The starting design is a 76-residue helical minibinder, modelled against the uncharacterized protein Mb2035 from Mycobacterium bovis.

Target sequence: MLSKSKRSCRRRETLRIGEKMSAPITNLQAAQRDAIMNRPAVNGFPHLAETLRRAGVRTNTWWLPAMQSLYETDYGPVLDQGVPLIDGVAEVPAFDRTALVTALRADQAGQTSFREFAAAAWRAGVLRYVVDLENRTCTYFGLHDQTYMEHYAAVEPSGGAPTS

Starting binder: MTIKEKMQEAVLKFIDKAGRHSYEAYVALYSYIEQVFDKGATKEEQEKILKELESINKRLGDPEVEKLLKEIRELI

Computed backbone of the complex, before any changes:
């Protein structure tokens, strides 16, 4: 039986052998690999986000509990369907900002896997969240137009012009 | 386990530990390994992938992955 992680990985393959690779998928995957190879010693997300932005990624959206993700890029969109958090019908939890922030800090501290974070965010009433790479925001959406937003810092260019 | 399988098992352990911001990047690495081996991975390509996995695990420090990487090193 395939693990949940292995099942998620199988769904990223969209091209047949011998065809030219899709530019949006190829570009995104290359940028993602570059980001994990060149992470700084401290706080990796702003670096990862900047790497994706330089590659033309504008937004990334995650829908919960479906575990579906969309990257909108200058080369076109990339949609990824993961393994849903639930099976069947569920009521949407009330938006709980305190629980969401607790889950965010645990994830930022490296204490949870992504699937653990996503489950905690779903239980906190998050229906979707959006990373806006242009404005450097992460916005979490719940019922009744409830939202929570965080900014992340800009990153100094790596390997580019010297800084003073 | 084959070299490919050992490499992908290491990446699965990275995926299981990945936070929300790096998760998709490790999934992309898993897919990349699949693609390289489907085309008949050269020893040079295998060495390059192994170096990438070693670099990641130098930061993450997973002892089970360290064992896999040493096994891969012996097989390349």
């Amino acid at each position: 039986m395939l693990s949940k992680s292995k099942r998620s990985c199988r769904r990223r393959e969209t091209l047949r052998i011998g065809e030219k690779m899709s530019a949006p998928i190829t570009n995104l995957q290359a940028a993602q690999r570059d980001a994990i190879m060149n992470r700084p010693a401290v706080n990796g997300f702003p670096h990862l986000a900047e790497t994706l932005r330089r590659a033309g990624v504008r937004t990334n959206t995650w829908w919960l509990p479906a575990m579906q993700s969309l990257y909108e890029t200058d080369y076109g969109p990339v949609l990824d369907q993961g393994v849903p958090l639930i099976d069947g019908v569920a009521e949407v939890p009330a938006f709980d900002r305190t629980a969401l922030v607790t889950a965010l800090r645990a994830d930022q501290a490296g204490q949870t896997s992504f699937r653990e974070f996503a489950a905690a965010a779903w239980r906190a009433g998050v229906l979707r969240y959006v990373v806006d790479l242009e404005n450097r925001t992460c916005t979490y959406f719940g019922l009744h137009d409830q939202t929570y937003m965080e900014h992340y810092a800009a990153v100094e260019p790596s390997g580019g012009a010297p800084t003073s | 386990m084959t070299i490919k399988e050992k490499m992908q098992e290491a990446v699965l352990k990275f995926i299981d530990k990945a936070g929300r911001h790096s998760y998709e990047a490790y999934v992309a690495l898993y897919s990349y390994i699949e693609q390289v081996f489907d085309k008949g991975a050269t020893k040079e390509e295998q060495e390059k992938i192994l170096k990438e996995l070693e670099s990641i695990n130098k930061r993450l420090g997973d002892p089970e992955v360290e064992k896999l990487l040493k096994e891969i090193r012996e097989l390349i």

The loop after the binder's first helix lies against the target, with Ala18 making a backbone hydrogen bond to target Phe114 and Arg20 reaching target Asp107, Phe114, Phe117 and Tyr140. The second helix runs past target Gln29, Gln32, Arg33 and Ile36, the third meets target Met37 and Arg39, and the first touches the target's N-terminal segment. All structures here are predictions, and the effect of each mutation is judged from the computed interface, without any measurement. Each candidate is built on the best design so far, called the template, and compared with it.

The first candidate carries I15S+R20W+A28Y+R59L, and predicted affinity decreases. The binder can no longer be placed reliably, so its new contacts are unknown. Tryptophan cannot reproduce the salt bridge from Arg20 to target Asp107, a plausible cost, but any of the four mutations could contribute.

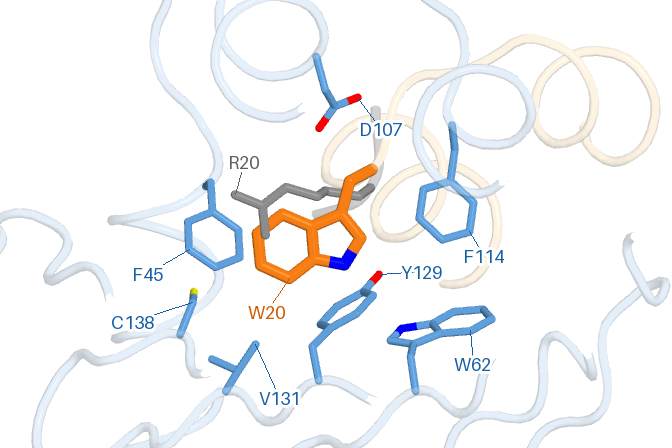
R20W near target Phe45, Asp107 and Phe114, with the old side chain in gray, the new one in orange and target residues in blue. Dashes in these pictures mark polar contacts in a single prediction; some don't hold up in repeat predictions, and the text doesn't count them.

With Q35Y alone, predicted binding is reduced. Binder Gln35, on the second helix, only grazes target Glu13, Met21 and Gln29. An aromatic ring may fit poorly there, although no dependable model of this complex is available to show it.

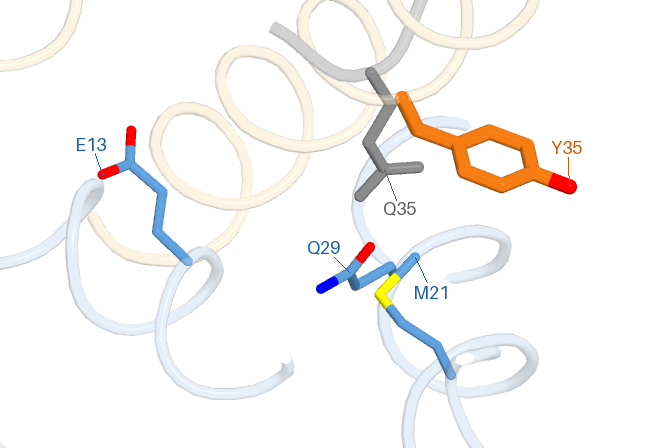
Q35Y beside target Glu13, Met21 and Gln29.

H21D makes the modelled interaction much stronger. In the binder's loop, His21 rests against target Phe45; Asp21 keeps that contact, adds target Gly44 and forms a salt bridge with target Arg39. A smaller, negatively charged side chain appears to suit this spot beside an arginine. This candidate becomes the template.

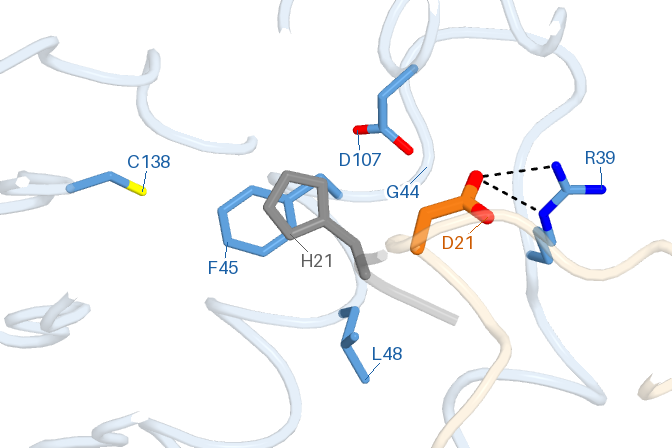
H21D with target Arg39, Gly44 and Phe45.

After D21T+Y26R+E34K, predicted binding is essentially unchanged, and the template stays. Binder Thr21 trades the salt bridge for contacts with target Ala35, Ile36, Arg39 and Leu48. Binder position 26 leaves target Ile36 and brings a positive charge near Arg39, while position 34 sheds a like-charge contact with target Glu13. The whole binder also shifts. Gains and losses may cancel, and the salt bridge from position 21 seems dispensable in this arrangement.

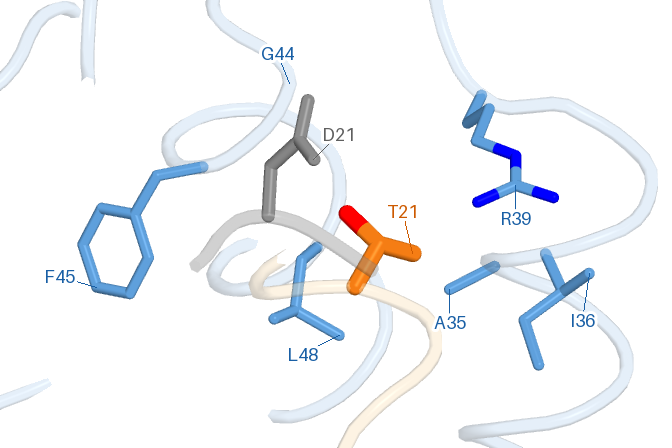
D21T among target Ala35, Ile36, Arg39 and Leu48.

L12Q+E24G+Y30M leaves predicted affinity about where it was and is not kept. Glycine removes binder Glu24's likely repulsion with target Asp80, but also its salt bridge to target Arg12 and its contact with Trp62. The other two mutations rearrange contacts along the target's N-terminal segment, so the effect of glycine itself is unclear.

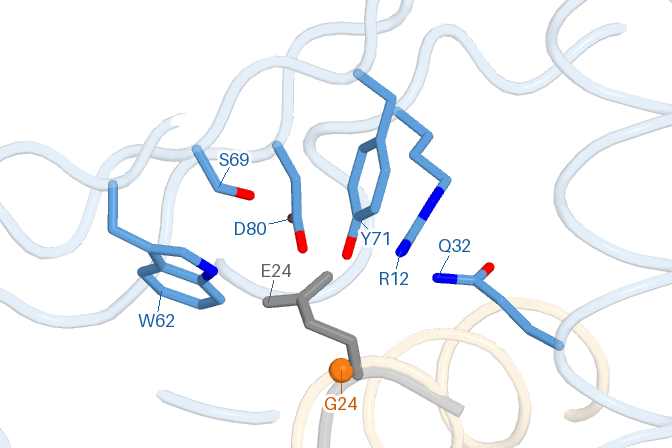
E24G with target Arg12, Trp62 and Asp80.

For L12Q+R20Y+E24F+E52Y, predicted affinity decreases sharply. No trustworthy placement of the binder emerges. The mutations remove the Arg20 side chain along with two salt bridges, from binder Glu24 to target Arg12 and from binder Glu52 to target Arg33. Three new aromatic rings may also be hard to accommodate.

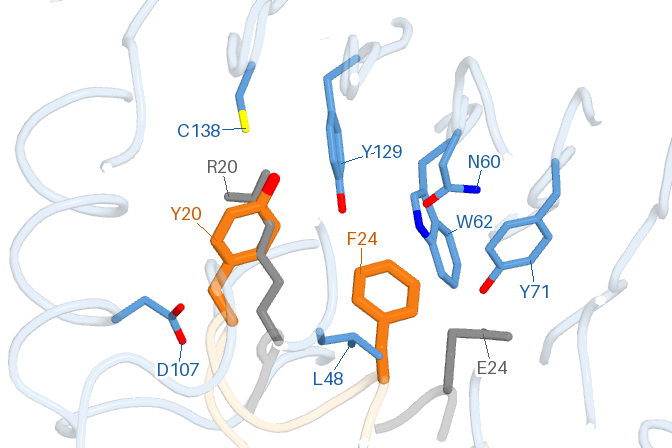
R20Y and E24F near target Trp62, Tyr71, Asp107 and Tyr129.

R20Y on its own probably weakens the modelled interaction. Binder Tyr20 still touches target Asp107 and Phe114 and gains a hydrogen bond to Gln108, but it loses arginine's contacts with target Phe117 and Tyr129 and the hydrogen bond to Tyr140. A long, positively charged side chain seems the better match for a site that combines an acid with aromatic rings.

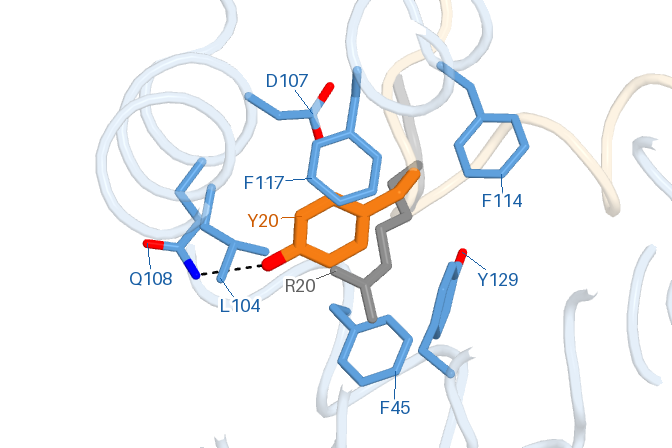
R20Y among target Asp107, Gln108, Phe114 and Phe117.

The next candidate is L12M+D21H+E24Q, for which predicted binding is greatly reduced. Binder Met12 stays on the N-terminal segment, and Gln24 gains hydrogen bonds to target Trp62, Ser69, Tyr71 and Asp80. His21, however, gives up target Arg39 and Gly44. That reversal is the likeliest cause, given the effect of H21D alone, and the new hydrogen bonds do not rescue the combination.

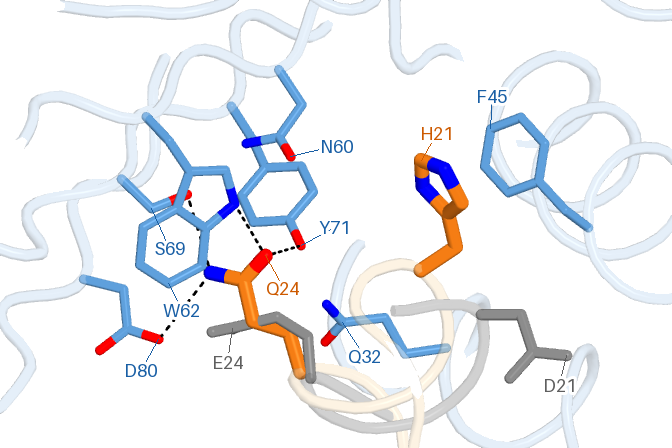
E24Q and D21H with target Phe45, Trp62, Ser69, Tyr71 and Asp80.

L29M makes no appreciable difference to predicted affinity, so leucine stays. Binder Leu29 lies against target Ile36, whereas methionine only brushes target Met37. This particular hydrophobic contact appears to tolerate change.

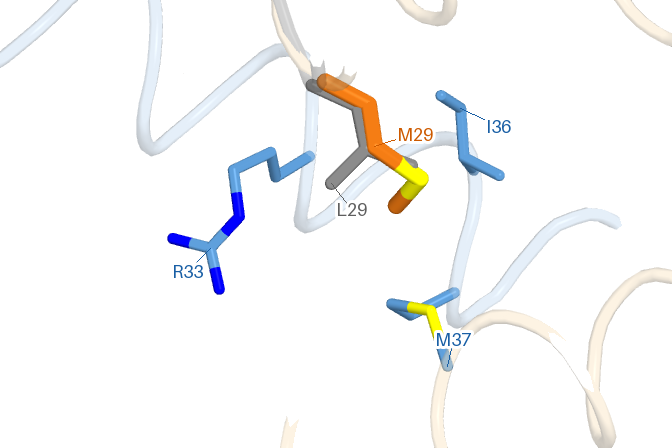
L29M beside target Arg33, Ile36 and Met37.

With E24S, predicted affinity increases. Binder Ser24 makes only light contact with target Gln32, Leu48 and Tyr71, giving up glutamate's salt bridge to target Arg12 and its packing against Trp62. Removing a negative charge near target Asp80 plausibly outweighs those losses. Glycine and glutamine remove that charge too, but their accompanying mutations may mask any benefit. Ser24 joins Asp21 in the template.

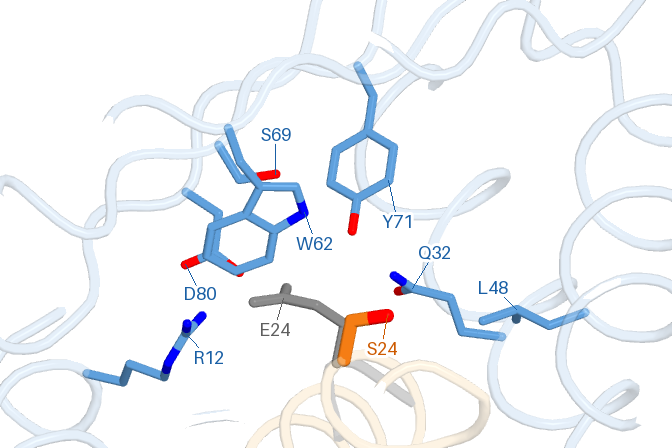
E24S near target Gln32, Leu48, Tyr71 and Asp80.

A25G+S31K+Q35E+R59K improves predicted binding. Binder Lys31 forms a salt bridge with target Asp80, where serine merely skimmed target Gln29. Lys59 has only glancing contact with target Arg39, which may ease the repulsion felt by Arg59. Meanwhile, Gly25 loosens contact with target Gln32 and Ile36, and Glu35 loses a hydrogen bond to target Gln29. Better charge matching is a reasonable explanation, though no mutation is isolated. All four enter the template.

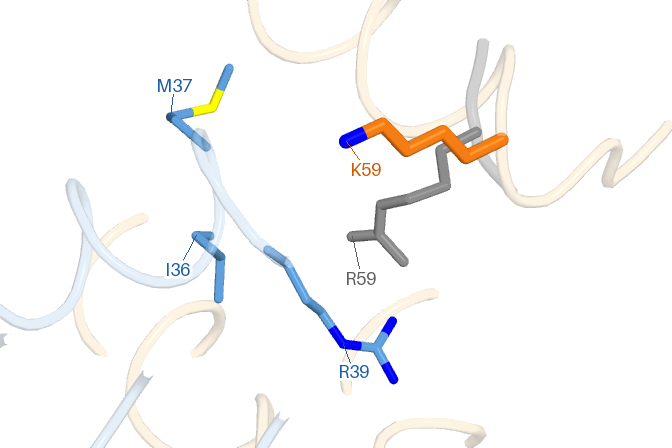
R59K with target Ile36, Met37 and Arg39.

The modelled interaction gets weaker with D16L. Both side chains at this first-helix position scarcely reach target Ser113, so local contacts do not explain the result. The salt bridge from binder Lys31 to target Asp80 disappears, which may point to an indirect effect.

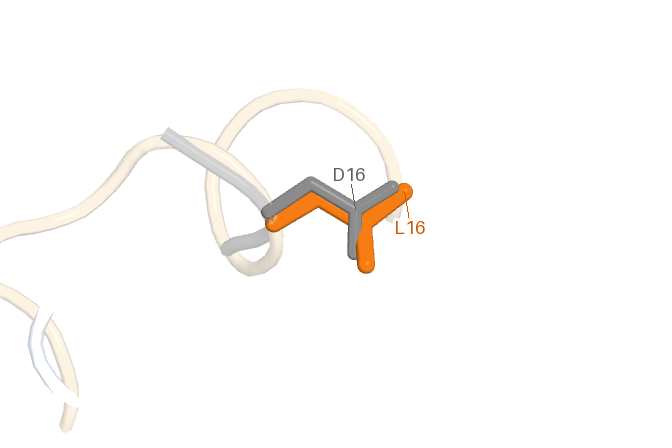
D16L, with no target residue close enough to be drawn.

K31E reverses a charge, and predicted affinity decreases. Binder Glu31 loses the salt bridge to target Asp80, forming instead a salt bridge to target Arg12 and a hydrogen bond to Gln29. As at binder position 24, pairing with Arg12 seems to be worth less than suiting the charge of Asp80.

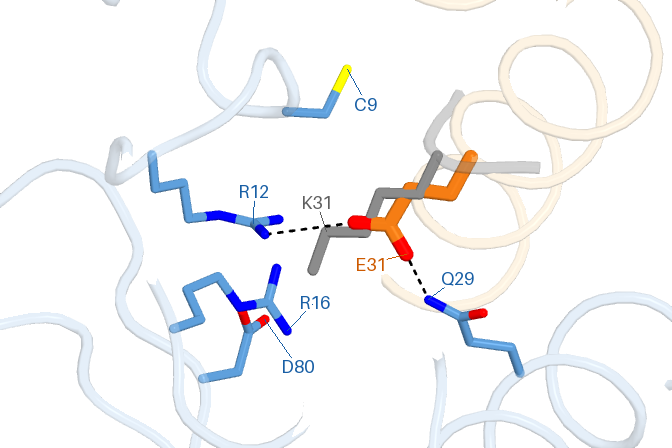
K31E with target Arg12, Gln29 and Asp80.

Under S24R+A28L+K31N+K59F, the modelled interaction gets far weaker. Binder Arg24 takes over the salt bridge to target Asp80, while Asn31 has no consistent partner. Leu28 adds contact with target Arg33, and Phe59 settles against target Arg39, Pro40 and Ala41. In the binder's loop, however, Arg20 loses its backbone hydrogen bond to target Asp107, and Asp21 leaves target Phe45. The added bulk may disturb how the loop is seated.

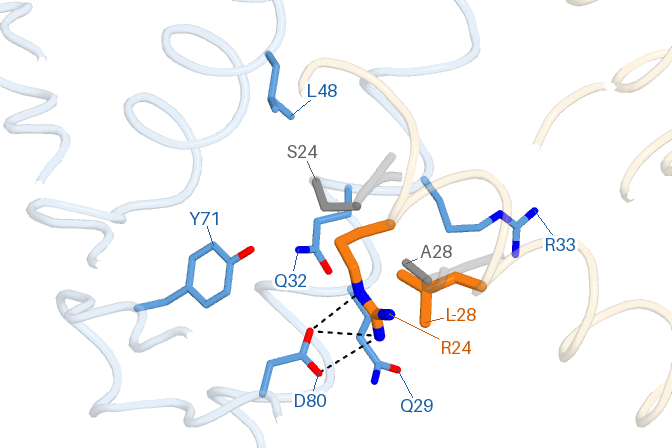
A28L and S24R near target Gln29, Gln32, Arg33 and Asp80.

Y32K greatly reduces predicted binding. Binder Tyr32 lies against target Arg33, and lysine does too, but it sets a positive charge beside that arginine. Binder Arg20 also loses its salt bridge and backbone hydrogen bond to target Asp107, suggesting that a local charge mismatch can unsettle other parts of the interface.

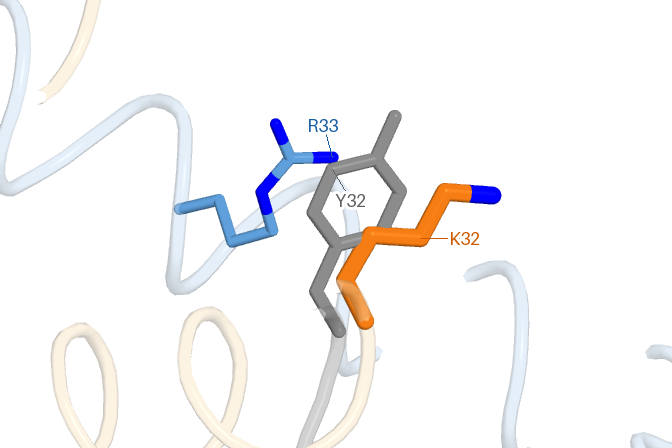
Y32K beside target Arg33.

With E9K+G19P+E52M, predicted affinity increases slightly. Binder position 9 has no lasting target contact before or after, and Met52 touches target Met37 as glutamate did. Pro19 sits lightly by target Thr112, Ser113 and Phe114 and may stiffen the loop. Nearby, binder Asp21 gains a hydrogen bond to the backbone of target Phe45 and Ser22 gains one to target Arg39, although Arg20 loses its backbone bond to target Asp107. The gain cannot be assigned to one mutation, and all three are carried forward.

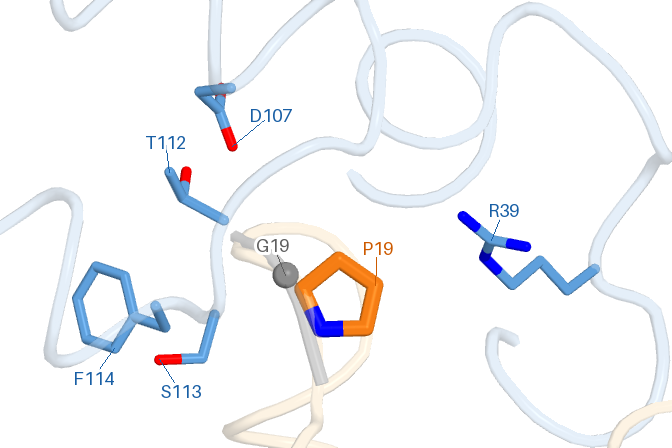
G19P near target Arg39, Thr112, Ser113 and Phe114.

Y32Q leaves predicted binding about the same, and the template keeps tyrosine. Binder Gln32 maintains the contact with target Arg33 and adds a hydrogen bond to it. The ring therefore seems unnecessary, which supports charge as the reason for lysine's effect.

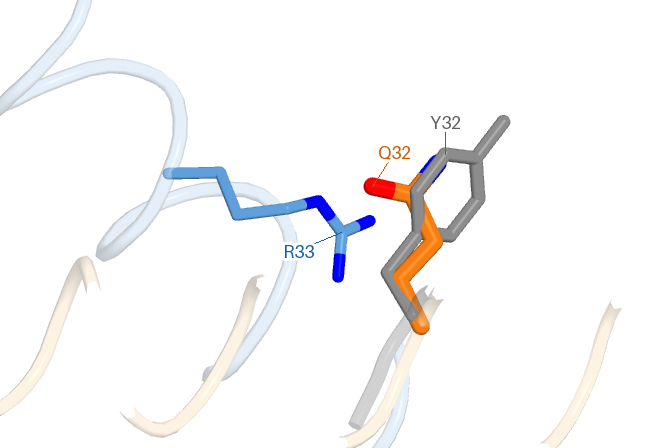
Y32Q beside target Arg33.

The best design overall carries E9K+G19P+H21D+E24S+A25G+S31K+Q35E+E52M+R59K. Its predicted binding is greatly improved over the start, and its interface is modelled with confidence.

Final binder: MTIKEKMQKAVLKFIDKAPRDSYSGYVALYKYIEEVFDKGATKEEQEKILKMLESINKKLGDPEVEKLLKEIRELI

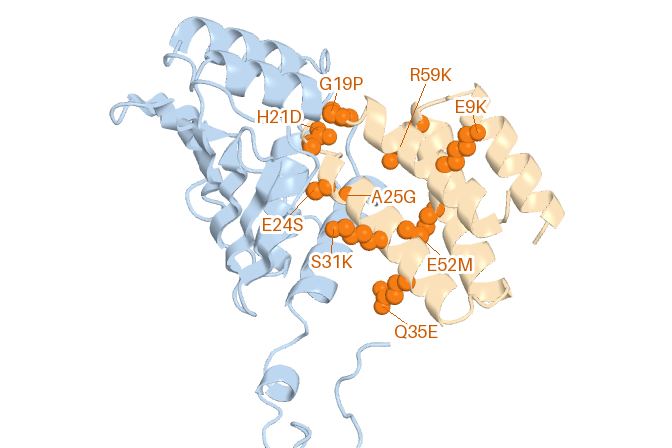
The whole final complex, with the target in pale blue, the binder in pale orange and side chains that differ from the start as orange spheres.

For this target, the predictions favor a binder anchored through the loop at positions 18 to 22. Ala18 pairs backbone to backbone with target Phe114. Arg20 supplies a long, positive side chain that meets target Asp107 and Tyr140 amid aromatic rings. Position 21 does best with a compact residue, most clearly aspartate, which engages target Arg39 and the Phe45 backbone, while Ser22 adds a hydrogen bond to Arg39.

Along the binder's second helix, they favor a small, neutral serine at 24, a lysine at 31 to reach target Asp80, and an uncharged tyrosine or glutamine at 32 against target Arg33. Binder Tyr23 covers target Trp62 and Phe114, Tyr26 covers target Ile36, and Met52 and Ile56 of the third helix meet target Met37, though these contacts are not tested individually.

The predictions disfavor histidine at binder position 21, glutamate at 24 or 31, lysine at 32 and probably aromatic residues at 20, as well as leucine at 16 and tyrosine at 35 for less clear reasons. They also disfavor adding several bulky side chains at once, since extra contacts appear to count for little when the loop loses its own.